Engineer: What surface does this 63-residue minibinder cover on its target, a bacterial phage-related protein?

The target sequence is MTGAMSEWDAHFINELAEAEFEALPIDIRAKLTRALDLLRAKGITVLAMPLARHVEGKVWELRATGRDGIGRSLYVAASGRRLLILRSFIKKTQKTPRVEIEIALKRLSEVE

The starting binder is DYIMTGEELKKFNKFLAEAKRLAKEKGVSLDFVKGYEQQAKEADSFKSVVDIFALLKFLIKQQ

Modelled complex:
């Protein structure tokens, strides 16, 4: 199985979520991009602690530590083996701020 | 900070057993279940434990 692509893929829920991810500092963006490449190559089982953590309800987060803080991409696993990225941001705190969770949940509700 | 009560641990073990039975039925590796078991053990609340096992069952059914 090594080297084979999985049936999993990642998508941004909307153009704003994509722009937020692209605006992350380059070191953080590179680490999160590698996590998504691993998902595509090996499936969702590779997204384990400390790289991925449950947040609330259906919402999970990918984490990458960079020079300027902890970057996060909030996501859900959706049917059809799709990981949907809802919101990306950088903060220095360990705990994901409530406001970020609320933004992600609102975006999710707009497509469900 | 968070430590499961005896009642919560019994529910945890019930959720885990159910996930393992479903994984066997669907031909999903028990290693997959173990990854989510670890996430649930590291959870900060029992509400998160419930949410994690709900996702696990959803993903197993997607197989």

Analyst: Its second and third helices lie across several target strands, a short stretch of helix and the neighbouring loops. All structures here are models, and every verdict on binding is a prediction computed from them, not a measurement.

Engineer: Each round mutates the baseline, the best binder so far. First is phenylalanine 32 to glutamine, where the ring rests on target Ile44 and Thr45. Is it worth synthesizing for tighter binding?

Analyst: No, it is predicted to bind far worse, and no reliable complex emerges. A polar amide probably cannot replace the ring's hydrophobic cover over that patch.

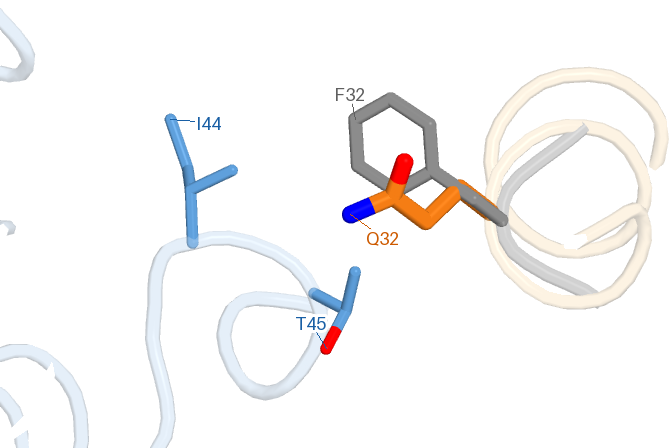
Phenylalanine 32 to glutamine laid onto the earlier pose, with the old side chain gray, the new one orange, and target Ile44 and Thr45 blue. In every panel, a dashed line is a polar contact in that particular model; only those that persist from model to model count as bonds in the text.

Engineer: Tyrosine 36 to aspartate changes a second-helix residue lying against target Trp60. Gain, loss, or wash?

Analyst: A large predicted loss. The binder's placement becomes uncertain, plausibly because a short, charged group gives up the aromatic contact and is costly to bury.

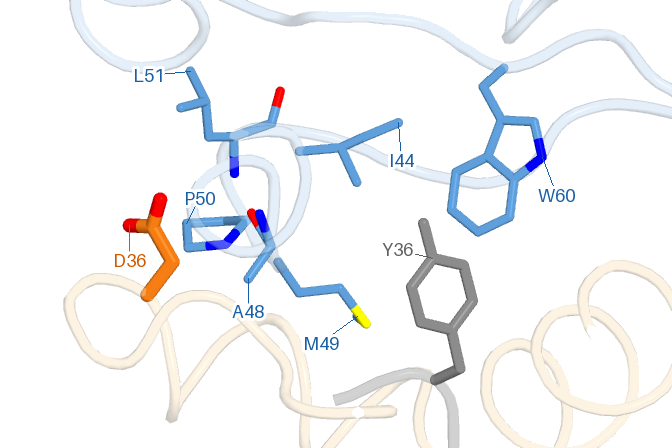
Tyrosine 36 to aspartate laid onto the earlier pose, near target Ile44, Met49 and Trp60.

Engineer: On the third helix, binder Leu59 touches target Trp8 and Ile44. Is it true that leucine 59 to arginine leaves binding unaffected?

Analyst: No, predicted binding drops sharply, with no dependable docking. Those hydrophobic neighbours likely accommodate a long, charged side chain poorly.

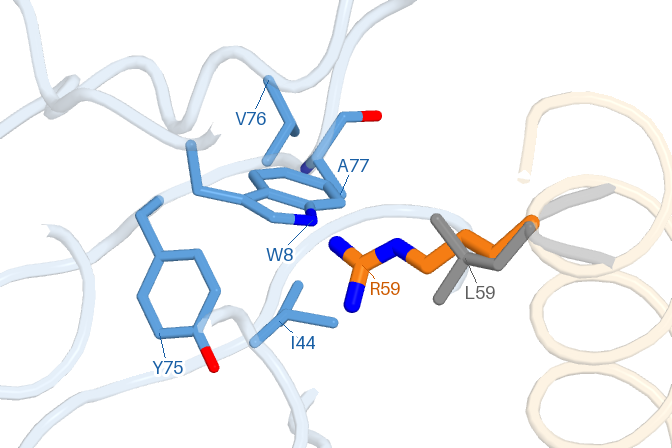
Leucine 59 to arginine laid onto the earlier pose, near target Trp8, Ile44 and Tyr75.

Engineer: Binder Glu42 contacts target Met49. Is the effect of glutamate 42 to leucine positive, negative, or null?

Analyst: Negative for modelled affinity. Leucine still touches that methionine, so the contacts don't explain the decline.

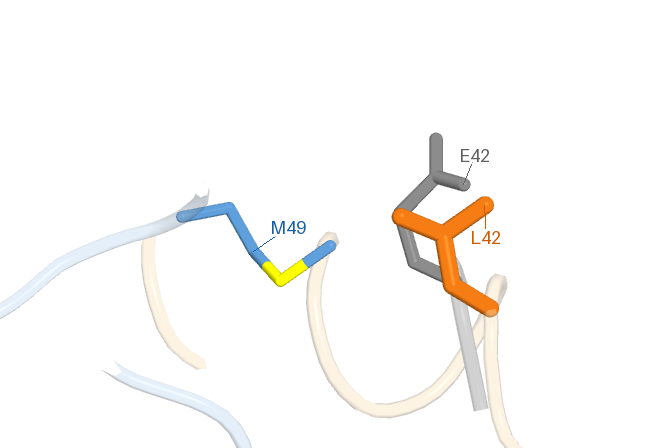
Glutamate 42 to leucine beside target Met49.

Engineer: Binder Asp51 touches target His54 and Gly57, hydrogen-bonding to the glycine's backbone. What does aspartate 51 to tyrosine do to affinity?

Analyst: It raises predicted affinity greatly, and this becomes the baseline. Tyrosine lies against target Gly57, giving up the hydrogen bond and the histidine contact. Glycine leaves its backbone exposed, and a longer side chain may reach that surface more comfortably.

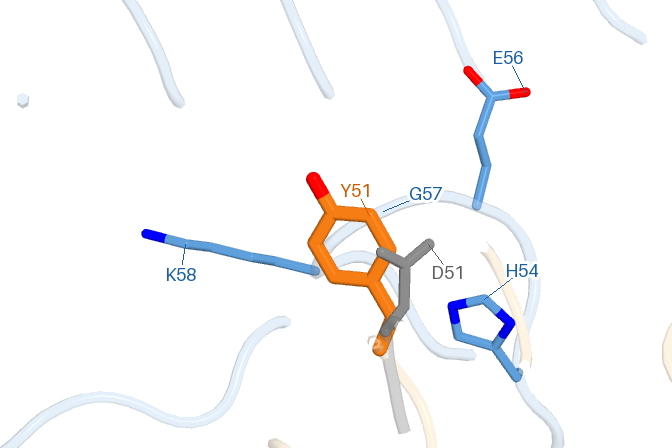
Aspartate 51 to tyrosine, with target His54, Gly57 and Lys58.

Engineer: This round pairs glycine 35 to serine with valine 50 to lysine. The glycine only grazes target Met49, and the valine has no consistent target contact. Is the pair worth making?

Analyst: Likely yes: predicted binding improves, and both mutations join the baseline. Binder Ser35 meets target Ala48 and hydrogen-bonds to the backbone of Met49, while binder Lys50 finds no steady partner. That suggests the serine, but neither mutation is tested alone.

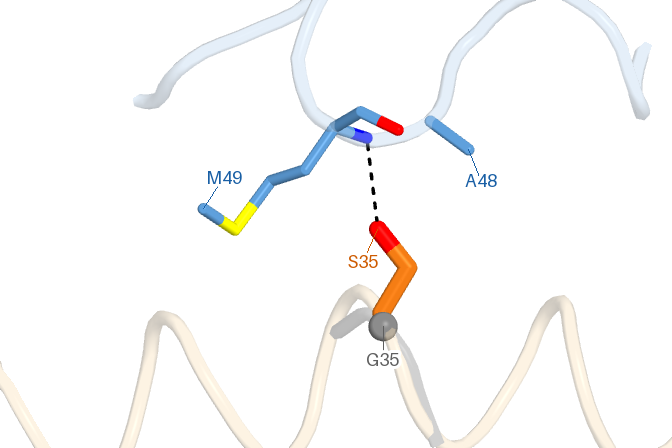
Glycine 35 to serine beside target Ala48 and Met49.

Engineer: A quick check on isoleucine 52 to leucine, which sits against target His54 and Trp60: gain, loss, or wash?

Analyst: A heavy loss in the prediction, which no longer settles on a binding arrangement. The two side chains are equal in size and similarly hydrophobic, so the position of the branch probably matters to the fit.

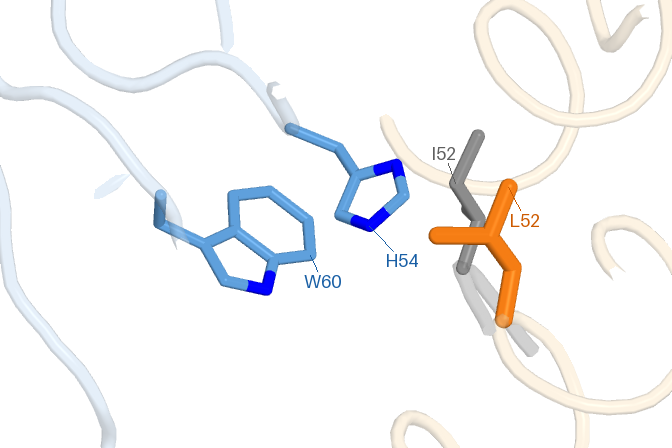
Isoleucine 52 to leucine beside target His54 and Trp60.

Engineer: Binder Phe32 now covers target Ile44, Thr45 and Ala48, and binder Gln38 touches target Met49. Would phenylalanine 32 to histidine with glutamine 38 to arginine leave binding unaffected?

Analyst: No, expected binding falls steeply, and the modelled complex is unreliable. A more polar ring may suit that patch poorly, although the arginine could contribute.

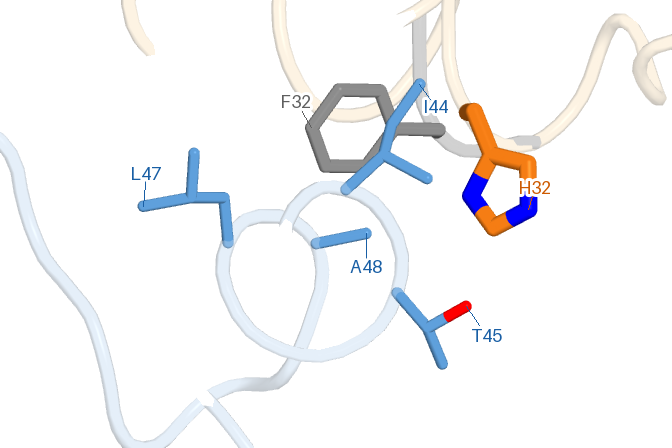
Phenylalanine 32 to histidine, with target Ile44, Thr45, Leu47 and Ala48.

Engineer: In the baseline, binder Tyr51 contacts target Gly57 and Lys58. Is tyrosine 51 to glutamate positive, negative, or null?

Analyst: Null for predicted affinity, so tyrosine stays. Glutamate touches target His54 and Gly57, hydrogen-bonding to the histidine and to the glycine's backbone. Since it matches tyrosine while sharing aspartate's charge, reach seems more important here than aromaticity or charge.

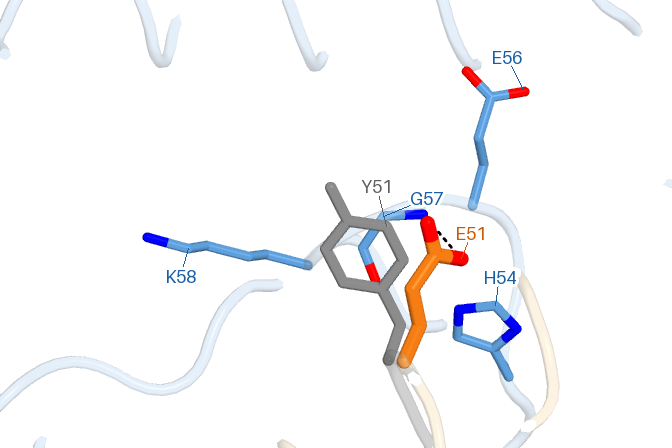
Tyrosine 51 to glutamate, with target His54, Gly57 and Lys58.

Engineer: What does phenylalanine 32 to glutamate with leucine 55 to valine do to affinity? The ring covers the patch around target Ile44, and the leucine leans on target Trp60.

Analyst: It greatly reduces computed affinity, leaving no trustworthy pose. Burying a charge and shortening the side chain beside the tryptophan could both hurt, and this round cannot separate them.

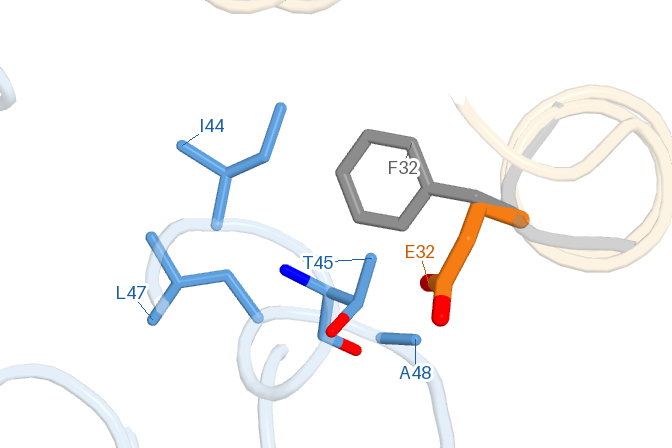
Phenylalanine 32 to glutamate laid onto the earlier pose, near target Ile44, Thr45 and Ala48.

Engineer: Glutamine 38 to leucine alters a contact with target Met49. Is that worth synthesizing?

Analyst: Probably not; predicted binding looks unchanged, and glutamine stays. Leucine only brushes the methionine, which suggests that this contact contributes little.

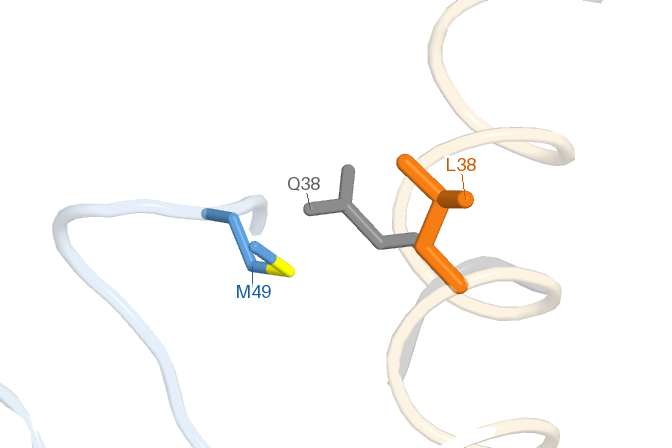
Glutamine 38 to leucine beside target Met49.

Engineer: Binder Ser48 scarcely reaches target His54. Is serine 48 to histidine a gain, loss, or wash?

Analyst: A large computed loss. Yet the new ring rests against target His54, and binder Gln62 gains a hydrogen bond to the backbone of target Arg81. These contacts don't explain the result, and they show that added contacts need not mean a better design.

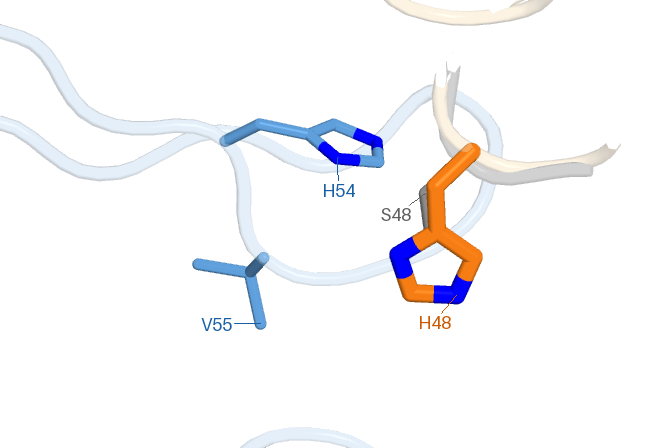
Serine 48 to histidine near target His54 and Val55.

Engineer: Binder Ser35 touches target Ala48 and bonds to the Met49 backbone, while binder Tyr51 meets target Gly57 and Lys58. Is binding unaffected by serine 35 to alanine plus tyrosine 51 to alanine?

Analyst: No, it is predicted to drop a long way. The first alanine merely skims target Ala48 and Met49, and the second target His54 and Gly57. Losing the serine's hydroxyl and the tyrosine's reach is the likely cost, in unknown shares.

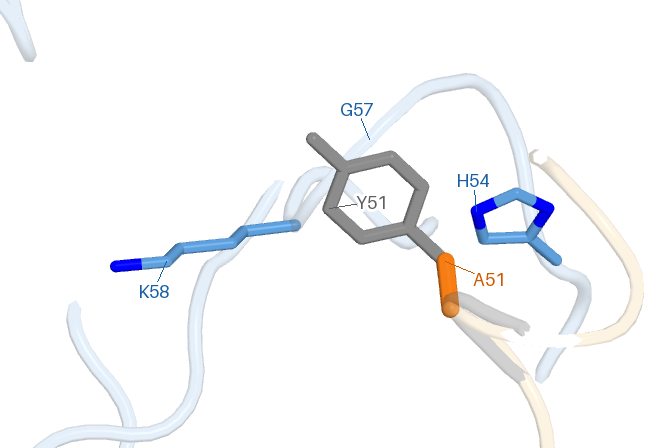
Tyrosine 51 to alanine, with target His54, Gly57 and Lys58.

Engineer: Next is phenylalanine 32 to lysine with glutamine 39 to tyrosine. The ring sits on the target's Ile44 patch; the glutamine touches target Met49 and Trp60 and hydrogen-bonds to the backbones of Ala52 and His54. Positive, negative, or null?

Analyst: Strongly negative for predicted binding, with no credible complex to inspect. Lysine brings charge to a mostly nonpolar patch, and tyrosine lacks the amide's paired donor and acceptor. Either could be responsible.

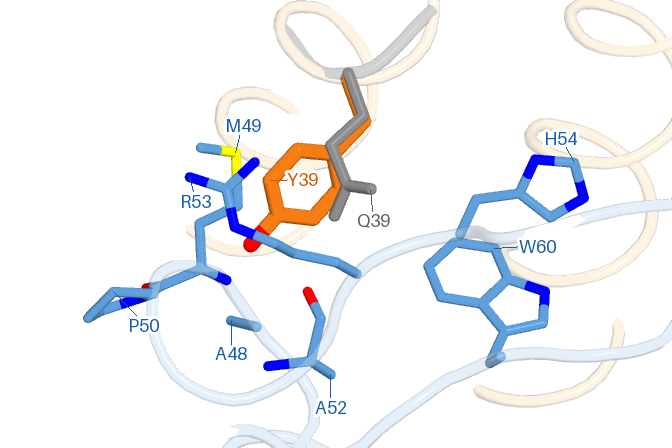
Glutamine 39 to tyrosine laid onto the earlier pose, near target Met49, Ala52, His54 and Trp60.

Engineer: What does leucine 55 to histidine do to affinity, given that the leucine lies against target Trp60?

Analyst: It raises modelled affinity and enters the baseline. Histidine keeps the contact with target Trp60 and adds a hydrogen bond to it. Binder Gln62 also gains bonds to the backbones of target Ala78, Gly80 and Arg81. A ring that can both pack and hydrogen-bond may seat the third helix better.

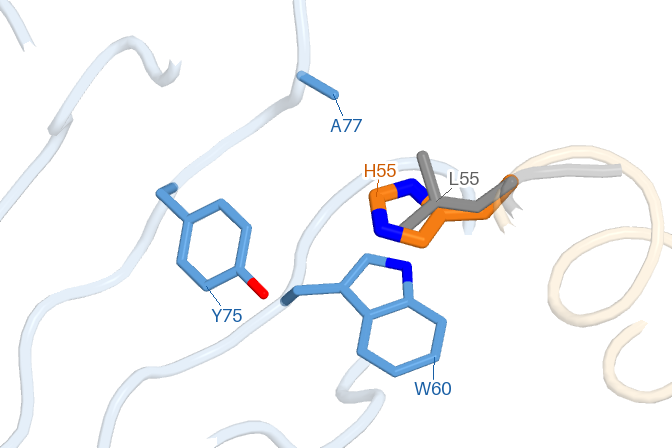
Leucine 55 to histidine, with target Trp60, Tyr75 and Ala77.

Engineer: Binder Phe32 now spans target Ile44, Thr45, Leu47 and Ala48. Binder Tyr36 touches target Trp60 and hydrogen-bonds to the Leu47 backbone. Is phenylalanine 32 to histidine with tyrosine 36 to phenylalanine worth making?

Analyst: No, it is expected to bind worse. Histidine reaches only target Ile44 and Thr45, and phenylalanine touches target Leu47 and Trp60 without the hydrogen bond. Binder Val28 picks up target Ile44, but binder Gln62 and Gln63 lose some contacts. Reduced cover and the missing hydroxyl may both contribute.

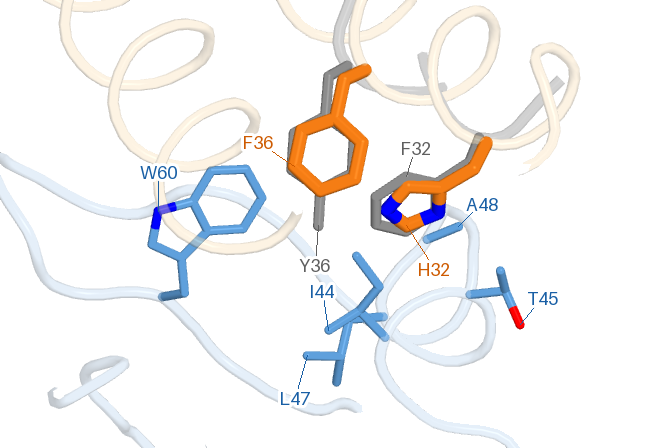
Phenylalanine 32 to histidine and tyrosine 36 to phenylalanine, with target Ile44, Thr45, Leu47 and Trp60.

Engineer: Binder Gln62 touches target Trp8, Ser79 and Arg81 and bonds to the backbones of Ala78, Gly80 and Arg81. Glutamine 62 to asparagine: gain, loss, or wash?

Analyst: A predicted wash, so the baseline holds. Asparagine bonds to target Trp8 and Arg81 only through its own backbone, and binder Gln63 loses hydrogen bonds to target Trp8 and Ile44. Such bonds at the binder's tip may add little, perhaps because water competes for them.

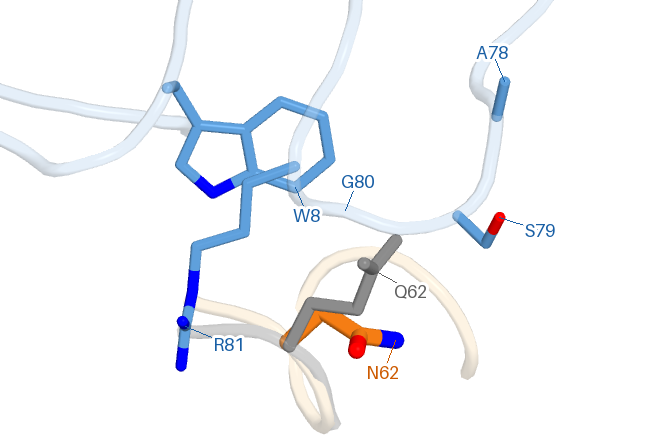
Glutamine 62 to asparagine, with target Trp8, Ala78, Gly80 and Arg81.

Engineer: Would glutamine 38 to isoleucine with isoleucine 52 to phenylalanine leave binding alone? The first position touches target Met49, and the second target His54 and Trp60.

Analyst: No, computed binding falls greatly. Both new residues keep those partners, but binder Gln39 loses its contact with target Trp60, and binder His55 loses its hydrogen bond to it. The bulkier ring may push its neighbours away, though the mutations aren't isolated.

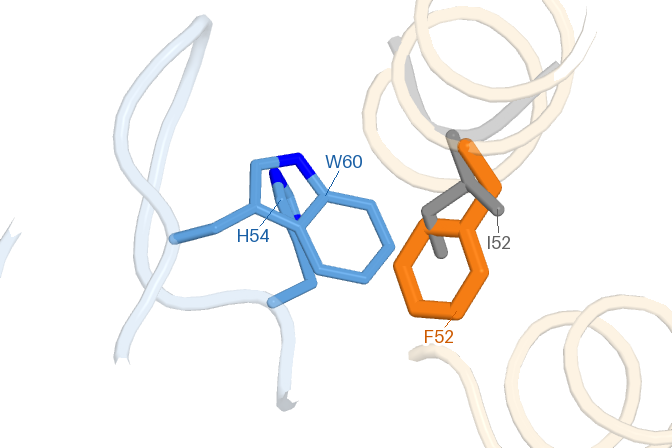
Isoleucine 52 to phenylalanine beside target His54 and Trp60.

Engineer: Glutamine 62 to histidine replaces the amide bonded to the target backbone at Ala78, Gly80 and Arg81. Is the effect positive, negative, or null?

Analyst: Null in the prediction, and glutamine stays. The histidine's backbone bonds to target Trp8 and Arg81, while binder Gln63 trades its bonds to target Trp8 and Ile44 for one from its backbone to Arg81. Again, the glutamine's side-chain bonds seem dispensable.

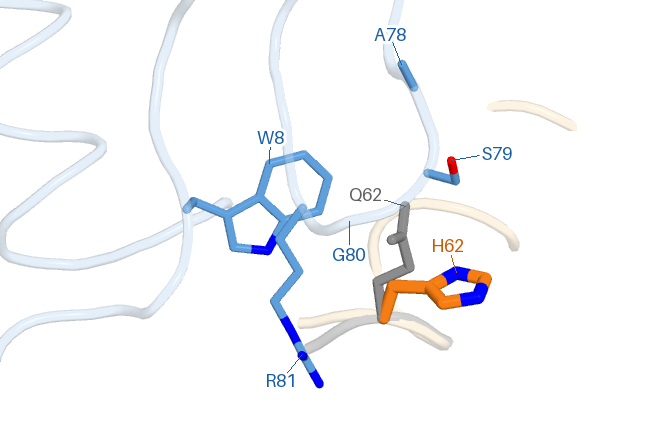
Glutamine 62 to histidine, with target Trp8, Ala78, Gly80 and Arg81.

Engineer: Which design comes out best overall?

Analyst: The one carrying glycine 35 to serine, valine 50 to lysine, aspartate 51 to tyrosine and leucine 55 to histidine. It is predicted to bind far better than the start, with a confidently modelled interface.

Its sequence is DYIMTGEELKKFNKFLAEAKRLAKEKGVSLDFVKSYEQQAKEADSFKSVKYIFAHLKFLIKQQ

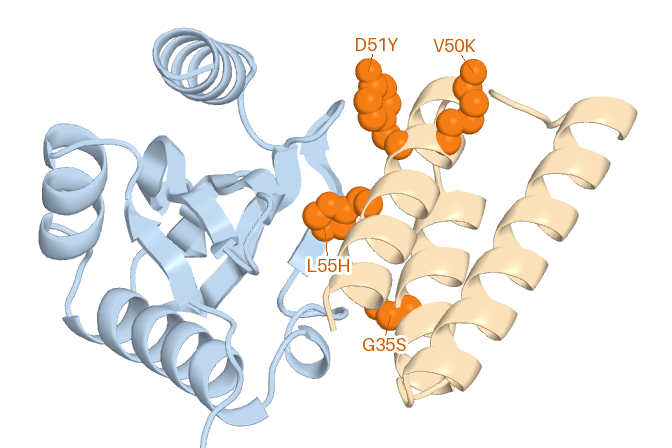
The whole final complex, with the target pale blue, the binder pale orange, and side chains that differ from the start as orange spheres.

Engineer: So what does this target want from a binder?

Analyst: The predictions favor closely fitted hydrophobic contacts around target Ile44 and Trp60. On the binder, that means phenylalanine at 32, tyrosine at 36, isoleucine at 52 and leucine at 59. Around this core they favor a longer side chain at 51, either tyrosine or glutamate, and histidine at 55 to hydrogen-bond with target Trp60. Binder Ser35 and Gln39 bond to the target's backbone and look worth keeping, though the evidence comes from paired mutations. Binder position 38 tolerates leucine, and 62 tolerates asparagine or histidine.

The predictions disfavor polar or charged replacements at binder position 32, charge at 36 or 59, and reshaping 52, even to leucine. They also favor keeping glutamate over leucine at 42 and serine over histidine at 48, for reasons the contacts leave open.